User: The target is a DUF433 domain-containing protein from Planctomycetota: MGSPTHRVDHPYVSRRPGMAGGSPVIAGTKFPVRSLVQYVLKQGMSPEEVVREFAQLSLPAVYDALSYYYDHQAELEAEMEDNTEARWREET

The starting design is an 88-residue minibinder: MDILIEIFIEAYKTAKSKKEFEEIKRRVKEEIQRLKKEGYSKEEIRKKLLLAMLRAMKSVMENSDDEPPRIDIVILAAMDELFEEIDR

The two are predicted to dock like this:
């Protein structure tokens, strides 16, 4: 009946070719989505606190990145586990 | 406050091994103990750590084209462990 709908992408999230692993960042910045997840979802900082301290970010960008995390949760959780202390010492 | 930022700026630039990470953890623990002796609560000290890490990341990103190092994730994931050790 109605026109097909298309999912709106996450306009505030991008991947940079040539960066280590191509990890998702907030668009226009080098700020990783994985770091935002840690500060806000794991450690309890509010999005408002983050934006206050990091003016390149905006509330729409912070919330879009958090939404991206939930859309790609398994990928980002695996990425965060790969950054554990054990991974930093593979060649000893 | 400024000491924590300096510690995390150094961590972002240099901590690439378990030995370097353990040294950063040691310095963070020393600062937590100092703040406790100054009368700050656990919650206040946790917030100070989070803010210092974020400010240090901002400083490093403004002076580098590279992706921030992954050390912030390692320290953030260890936050509860760090405070449990201090409380004991």
């Amino acid at each position: 009946m109605g026109s097909p709908t298309h999912r709106v992408d996450h306009p505030y999230v991008s991947r940079r070719p040539g960066m280590a692993g191509g990890s998702p960042v907030i668009a226009g910045t080098k700020f990783p989505v994985r770091s935002l997840v840690q500060y806000v979802l794991k450690q309890g900082m509010s999005p408002e606190e983050v934006v206050r301290e990091f003016a390149q970010l905006s509330l729409p960008a912070v919330y879009d990145a958090l939404s991206y995390y939930y859309d790609h949760q398994a990928e980002l959780e695996a990425e965060m586990e790969d950054n554990t202390e054990a991974r930093w010492r593979e060649e000893t | 406050m400024d000491i924590l930022i300096e510690i995390f700026i150094e961590a972002y630039k240099t901590a690439k091994s378990k030995k370097e990470f353990e040294e950063i953890k040691r310095r963070v623990k020393e600062e937590i103990q100092r703040l406790k002796k100054e009368g700050y609560s656990k919650e206040e000290i946790r917030k100070k750590l989070l803010l210092a890490m974020l400010r240090a990341m901002k400083s490093v990103m403004e002076n580098s084209d590279d992706e921030p190092p992954r050390i912030d994730i390692v320290i953030l994931a260890a936050m509860d462990e760090l405070f449990e050790e201090i409380d004991r």

How does it sit on the target?

Reply: The binder's third helix lays Leu50, Leu54, Met57 and Met61 across a patch formed by the target's Phe31, Tyr39, Met45 and Phe54. Its fourth helix runs past the target's Arg34, Gln38 and Asn83, while its second meets the region around Glu85. All structures and effects here come from comparing computed models, and none is measured.

User: What does the mutation E22R do in the binder?

Reply: It is predicted to boost binding, making this the best design so far. Glu22, in the second helix, sits near the target's like-charged Glu85. Arg22 instead forms a salt bridge with the target's Glu90, and the binder's Ser17 and Lys18 gain contacts nearby. Trading repulsion for attraction probably explains the gain.

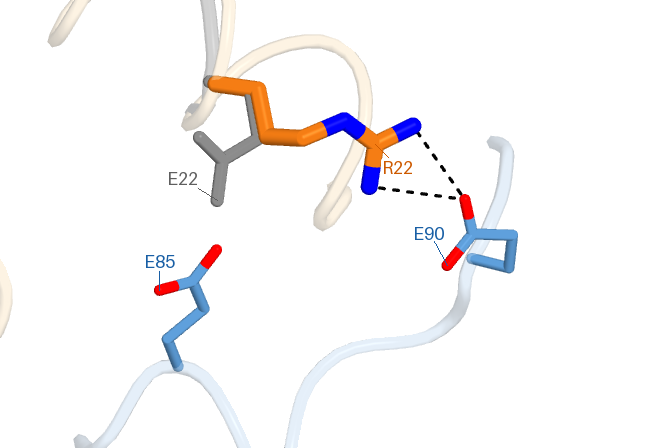
E22R near the target's Glu85 and Glu90, with the old side chain gray, the new one orange and target residues blue. Only one of the repeated predictions is pictured each time, with dashes for its possible hydrogen bonds; the text follows the consensus of the predictions, so the two can differ.

User: With Arg22 kept, what about M57F?

Reply: Computed binding is about the same, so Met57 stays. In the third helix, methionine and phenylalanine both rest against the target's Phe31, Pro32 and Ser35. The ring fits but seems to add little.

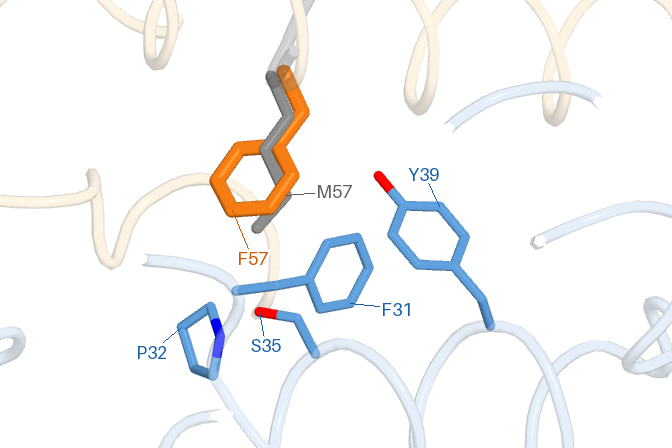
M57F beside the target's Phe31, Pro32, Ser35 and Tyr39.

User: And K47Y?

Reply: It is predicted to be harmless, but without a gain it is not kept. Lys47, in the third helix, forms a salt bridge with the target's Glu49. Tyrosine hydrogen-bonds to that glutamate and lies against it, apparently an even trade.

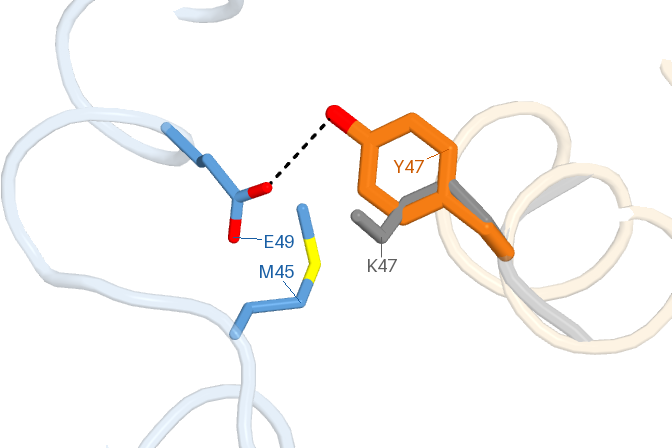
K47Y with the target's Met45 and Glu49.

User: How does K18E + L54M fare?

Reply: This variant ranks lower and is dropped. Lys18, in the second helix, touches the target's Glu85, Ala86, Trp88 and Glu90 and shares a backbone hydrogen bond with Arg89. Glu18 keeps only Trp88, and the binder's Arg22 loses its salt bridge. In the third helix, Met54 gives up leucine's contact with the target's Phe31 and backbone hydrogen bond to Tyr39, while reaching Val50 and Phe54. Either mutation could be responsible.

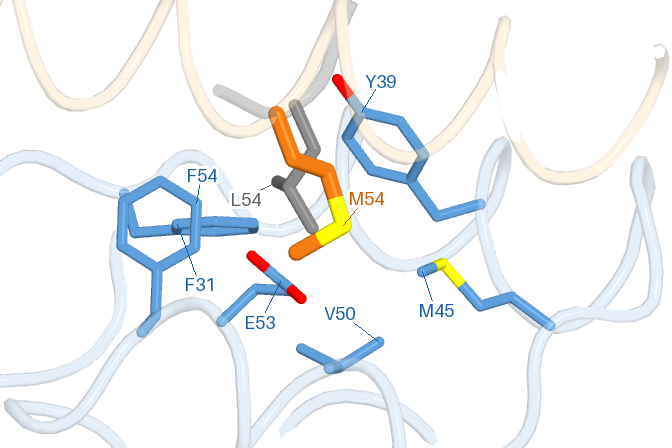
L54M among the target's Phe31, Tyr39, Met45, Val50, Glu53 and Phe54.

User: What happens with L54K?

Reply: Computed binding goes down sharply, so Leu54 stays. Leucine nestles against the target's Phe31, Tyr39, Met45 and Glu53. With lysine, the binder has no reliably predicted placement, so there are no new contacts to interpret. Burying a charge in this largely nonpolar patch is probably costly, even with Glu53 nearby.

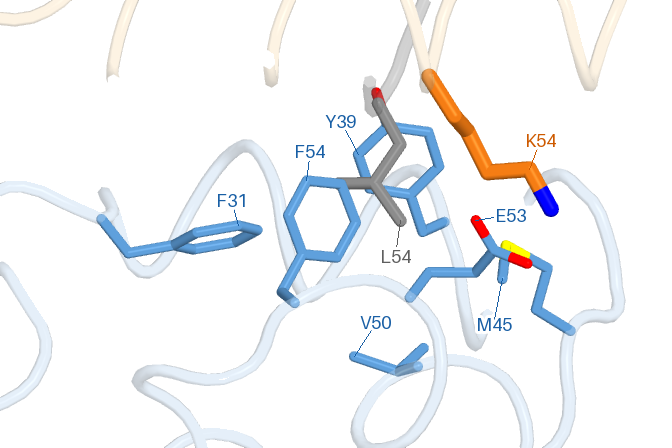
L54K with the target's Phe31, Tyr39, Met45, Glu53 and Phe54.

User: What about I73M?

Reply: It is predicted to be tolerated, with no real gain, and is not adopted. Ile73, in the fourth helix, lies against the target's Arg34, Gln38, Met80 and Asn83. Methionine keeps these neighbors and adds Ser35, so either nonpolar chain seems to fill the space adequately.

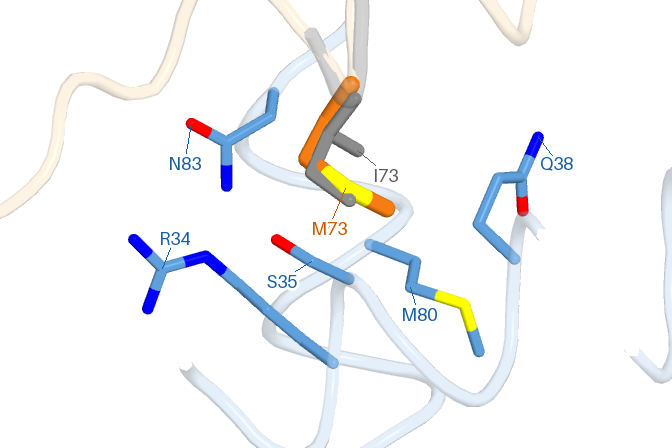
I73M among the target's Arg34, Ser35, Gln38, Met80 and Asn83.

User: How does M57Q compare?

Reply: It ranks higher and joins Arg22 in the best design so far. Methionine only leans on the target's Phe31, Pro32 and Ser35. Glutamine still touches Phe31 and hydrogen-bonds to Ser35 and Tyr39. The binder's Asp72 also gains a salt bridge with the target's Arg34, though Leu54 and Leu76 in the binder give up some contact. Since phenylalanine made no difference here, the site seems to reward an amide that can pair with hydroxyl groups more than it rewards bulk.

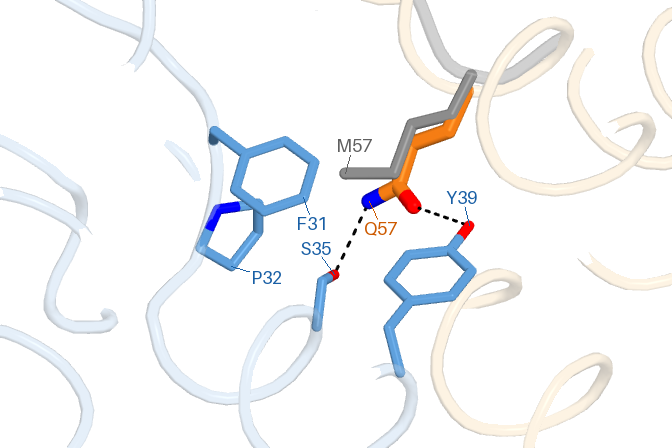
M57Q beside the target's Phe31, Pro32, Ser35 and Tyr39.

User: And I71A?

Reply: The ranking hardly moves, and Ile71 is retained. This fourth-helix residue rests on the target's Trp88, which alanine only grazes. That contact apparently contributes little.

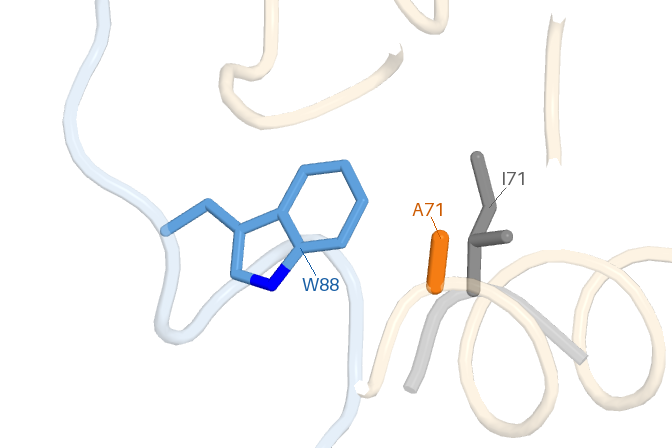
I71A next to the target's Trp88.

User: What does R46D do?

Reply: It is predicted to diminish binding and is discarded. Arg46, in the third helix, hydrogen-bonds to the backbone of the target's Gln43. Aspartate makes no lasting contact, probably because it is short and cannot donate a hydrogen bond to a carbonyl. The binder's second helix also loses hydrogen bonds to the target's Glu90 and Thr92.

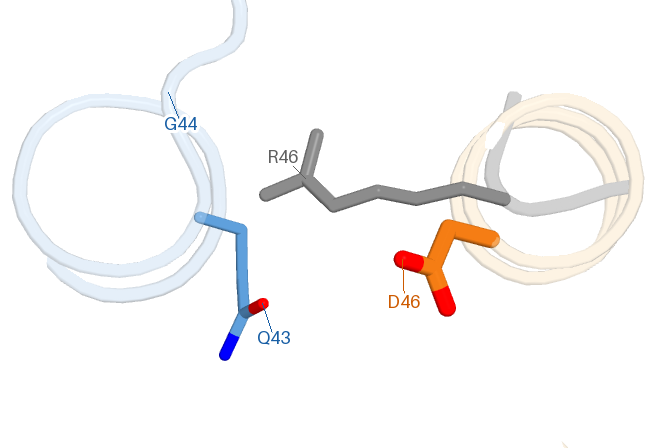
R46D near the target's Gln43 and Gly44.

User: How about M61L + R70K?

Reply: The pair is predicted to be advantageous, and both are carried forward into the best design so far. Leu61, in the third helix, touches the target's Lys30 and Phe31 just as methionine does. Arg70, in the fourth, hydrogen-bonds to the target's Asn83 but sits near the positive Arg34. Lys70 loses that bond and that repulsion, stays against Asn83 and forms a salt bridge with Glu79. The binder's preceding loop gains backbone hydrogen bonds to the target's Arg16 and Arg34. Better charge matching is a plausible reason, but neither mutation is tested alone.

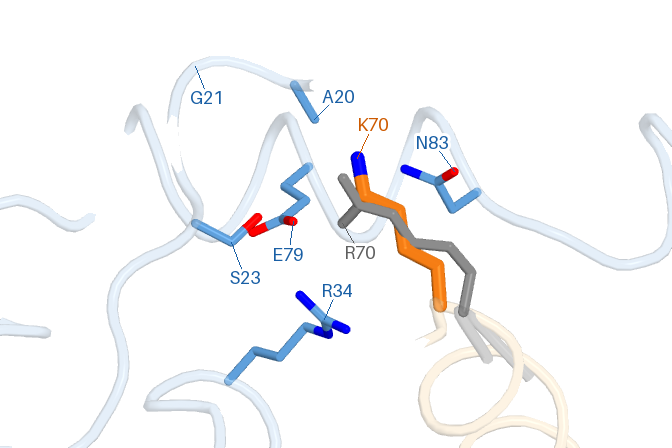
R70K with the target's Ser23, Arg34, Glu79 and Asn83.

User: What comes of L61D + L76F?

Reply: Computed binding is essentially unchanged, so both leucines stay. Asp61 leaves the target's Phe31 and only brushes Lys30. Phe76, in the fourth helix, contacts the target's Gln38 and Tyr39 as leucine does. Elsewhere, the binder's Glu67 gains contacts and its Lys25 loses a salt bridge to the target's Glu85. Both mutations may be mild, or their effects may cancel.

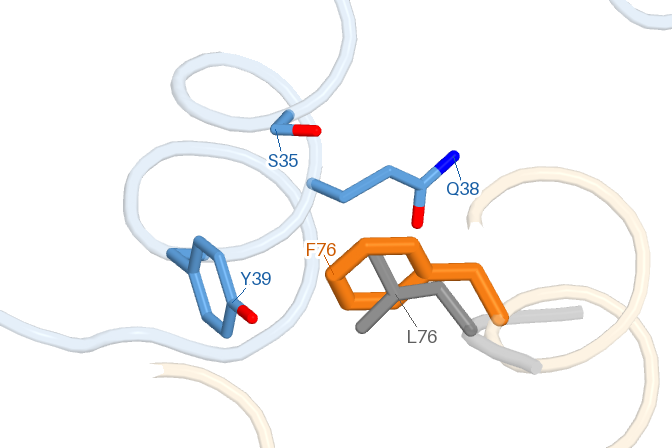
L76F beside the target's Ser35, Gln38 and Tyr39.

User: And K16Y + V74Y?

Reply: Together they are predicted to be harmful, and neither is kept. Position 16, in a binder loop, scarcely reaches the target's Trp88 with either side chain. Val74, in the fourth helix, fits against the target's Thr84, Glu85 and Trp88, whereas tyrosine touches Asn83 and Trp88. The binder's Lys18 loses contact with Glu85 and Ala86 and ends up near the target's positive Arg89. The larger ring at 74 may disturb this region, though its effect is not isolated.

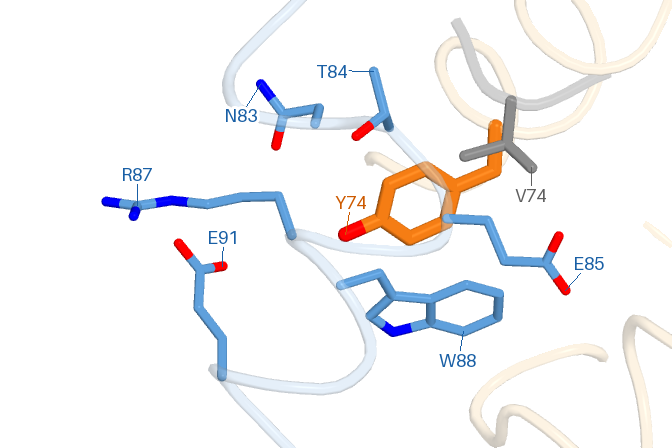
V74Y among the target's Asn83, Thr84, Glu85 and Trp88.

User: What does L54G do?

Reply: It ranks far lower and is set aside. Leucine's contacts with the target's Phe31, Tyr39 and Glu53 give way to a faint touch on Tyr39 and Phe54, and the binder's Lys18 loses contacts too. Glycine probably leaves a cavity and may loosen the helix. Taken with the lysine variant, this suggests the position needs nonpolar bulk.

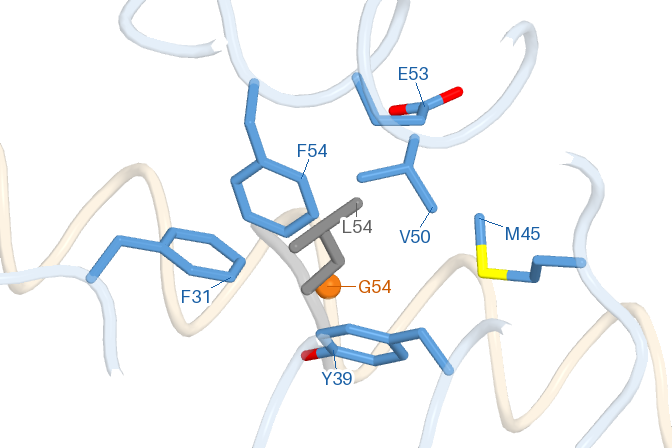
L54G amid the target's Phe31, Tyr39, Glu53 and Phe54.

User: And F21A?

Reply: It is predicted to be severely damaging, so Phe21 stays. The ring extends from the second helix onto the target's Glu85 and Trp88, while alanine holds no consistent contact. The binder's Lys19, Arg46 and Asp66 also lose hydrogen bonds to the target, suggesting that the ring helps seat the whole binder.

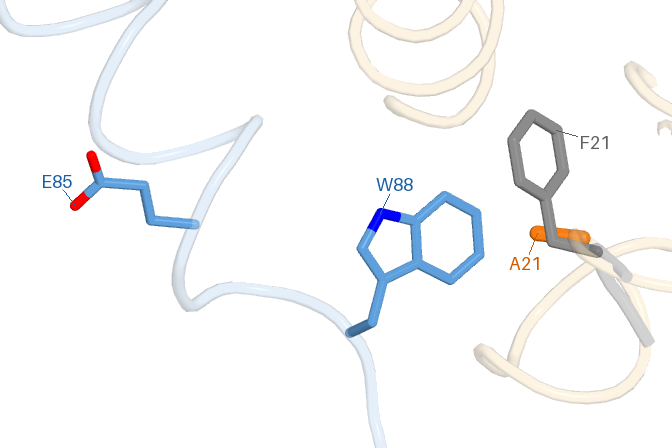
F21A next to the target's Glu85 and Trp88.

User: How does K18E + K58H fare?

Reply: Computed binding goes down steeply, and the pair is not adopted. Glu18 forms a salt bridge with the target's Arg89 but loses lysine's contacts with Glu85, Ala86, Trp88 and Glu90. The binder's Ser17 and Lys19 lose contacts as well. His58, in the third helix, keeps lysine's contact with the target's Phe54 and adds a hydrogen bond to Gln56. Both variants containing K18E rank lower, which hints that this acidic stretch disfavors another negative charge, but each includes a second mutation.

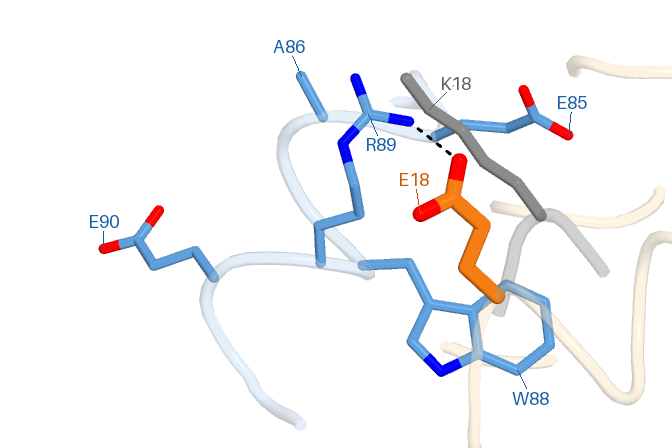
K18E with the target's Glu85, Ala86, Trp88, Arg89 and Glu90.

User: What about K70P?

Reply: It ranks lower, so Lys70 remains. Proline still touches the target's Asn83 but cannot form the salt bridge with Glu79. The binder's preceding loop also loses its contacts with the target's Arg16, Pro32 and Arg34. The missing charge and proline's rigid backbone may both contribute.

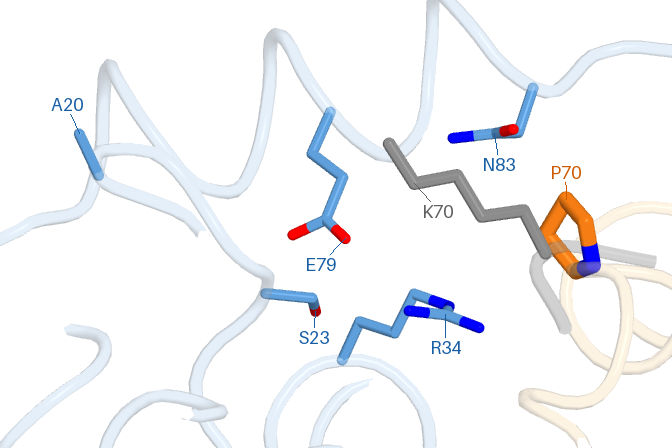
K70P near the target's Arg34, Glu79 and Asn83.

User: Which design comes out best overall?

Reply: The one carrying E22R + M57Q + M61L + R70K, which ranks far higher than the start and has a confidently predicted interface.

Its sequence is: MDILIEIFIEAYKTAKSKKEFREIKRRVKEEIQRLKKEGYSKEEIRKKLLLAMLRAQKSVLENSDDEPPKIDIVILAAMDELFEEIDR

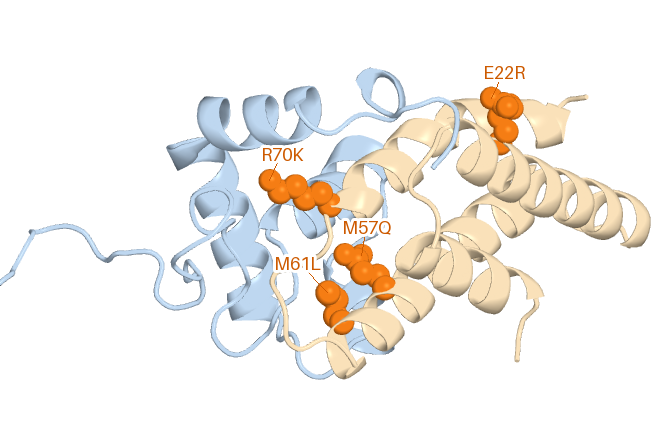
The final complex, with the target pale blue, the binder pale orange and the side chains that differ from the start as orange spheres.

User: What does this target want from a binder?

Reply: The predictions favor two nonpolar anchors on the binder: leucine at 54, against the target's Phe31 and Tyr39, and a large ring at 21, against Glu85 and Trp88. Around them, they favor matched polar groups. Glutamine at 57 pairs with the target's Ser35 and Tyr39, arginine at 46 with Gln43, arginine at 22 with Glu90, and lysine at 70 with Glu79. Lys18 and a compact Val74 also look worth keeping, though that evidence comes from paired mutations.

Binder positions 47, 71 and 73 accept the substitutions tried, and the separate roles of 61 and 76 remain uncertain. The predictions argue against lysine or glycine at 54, shrinking the ring at 21, aspartate at 46, proline at 70, and acidic side chains facing the target's Glu85 and Glu90.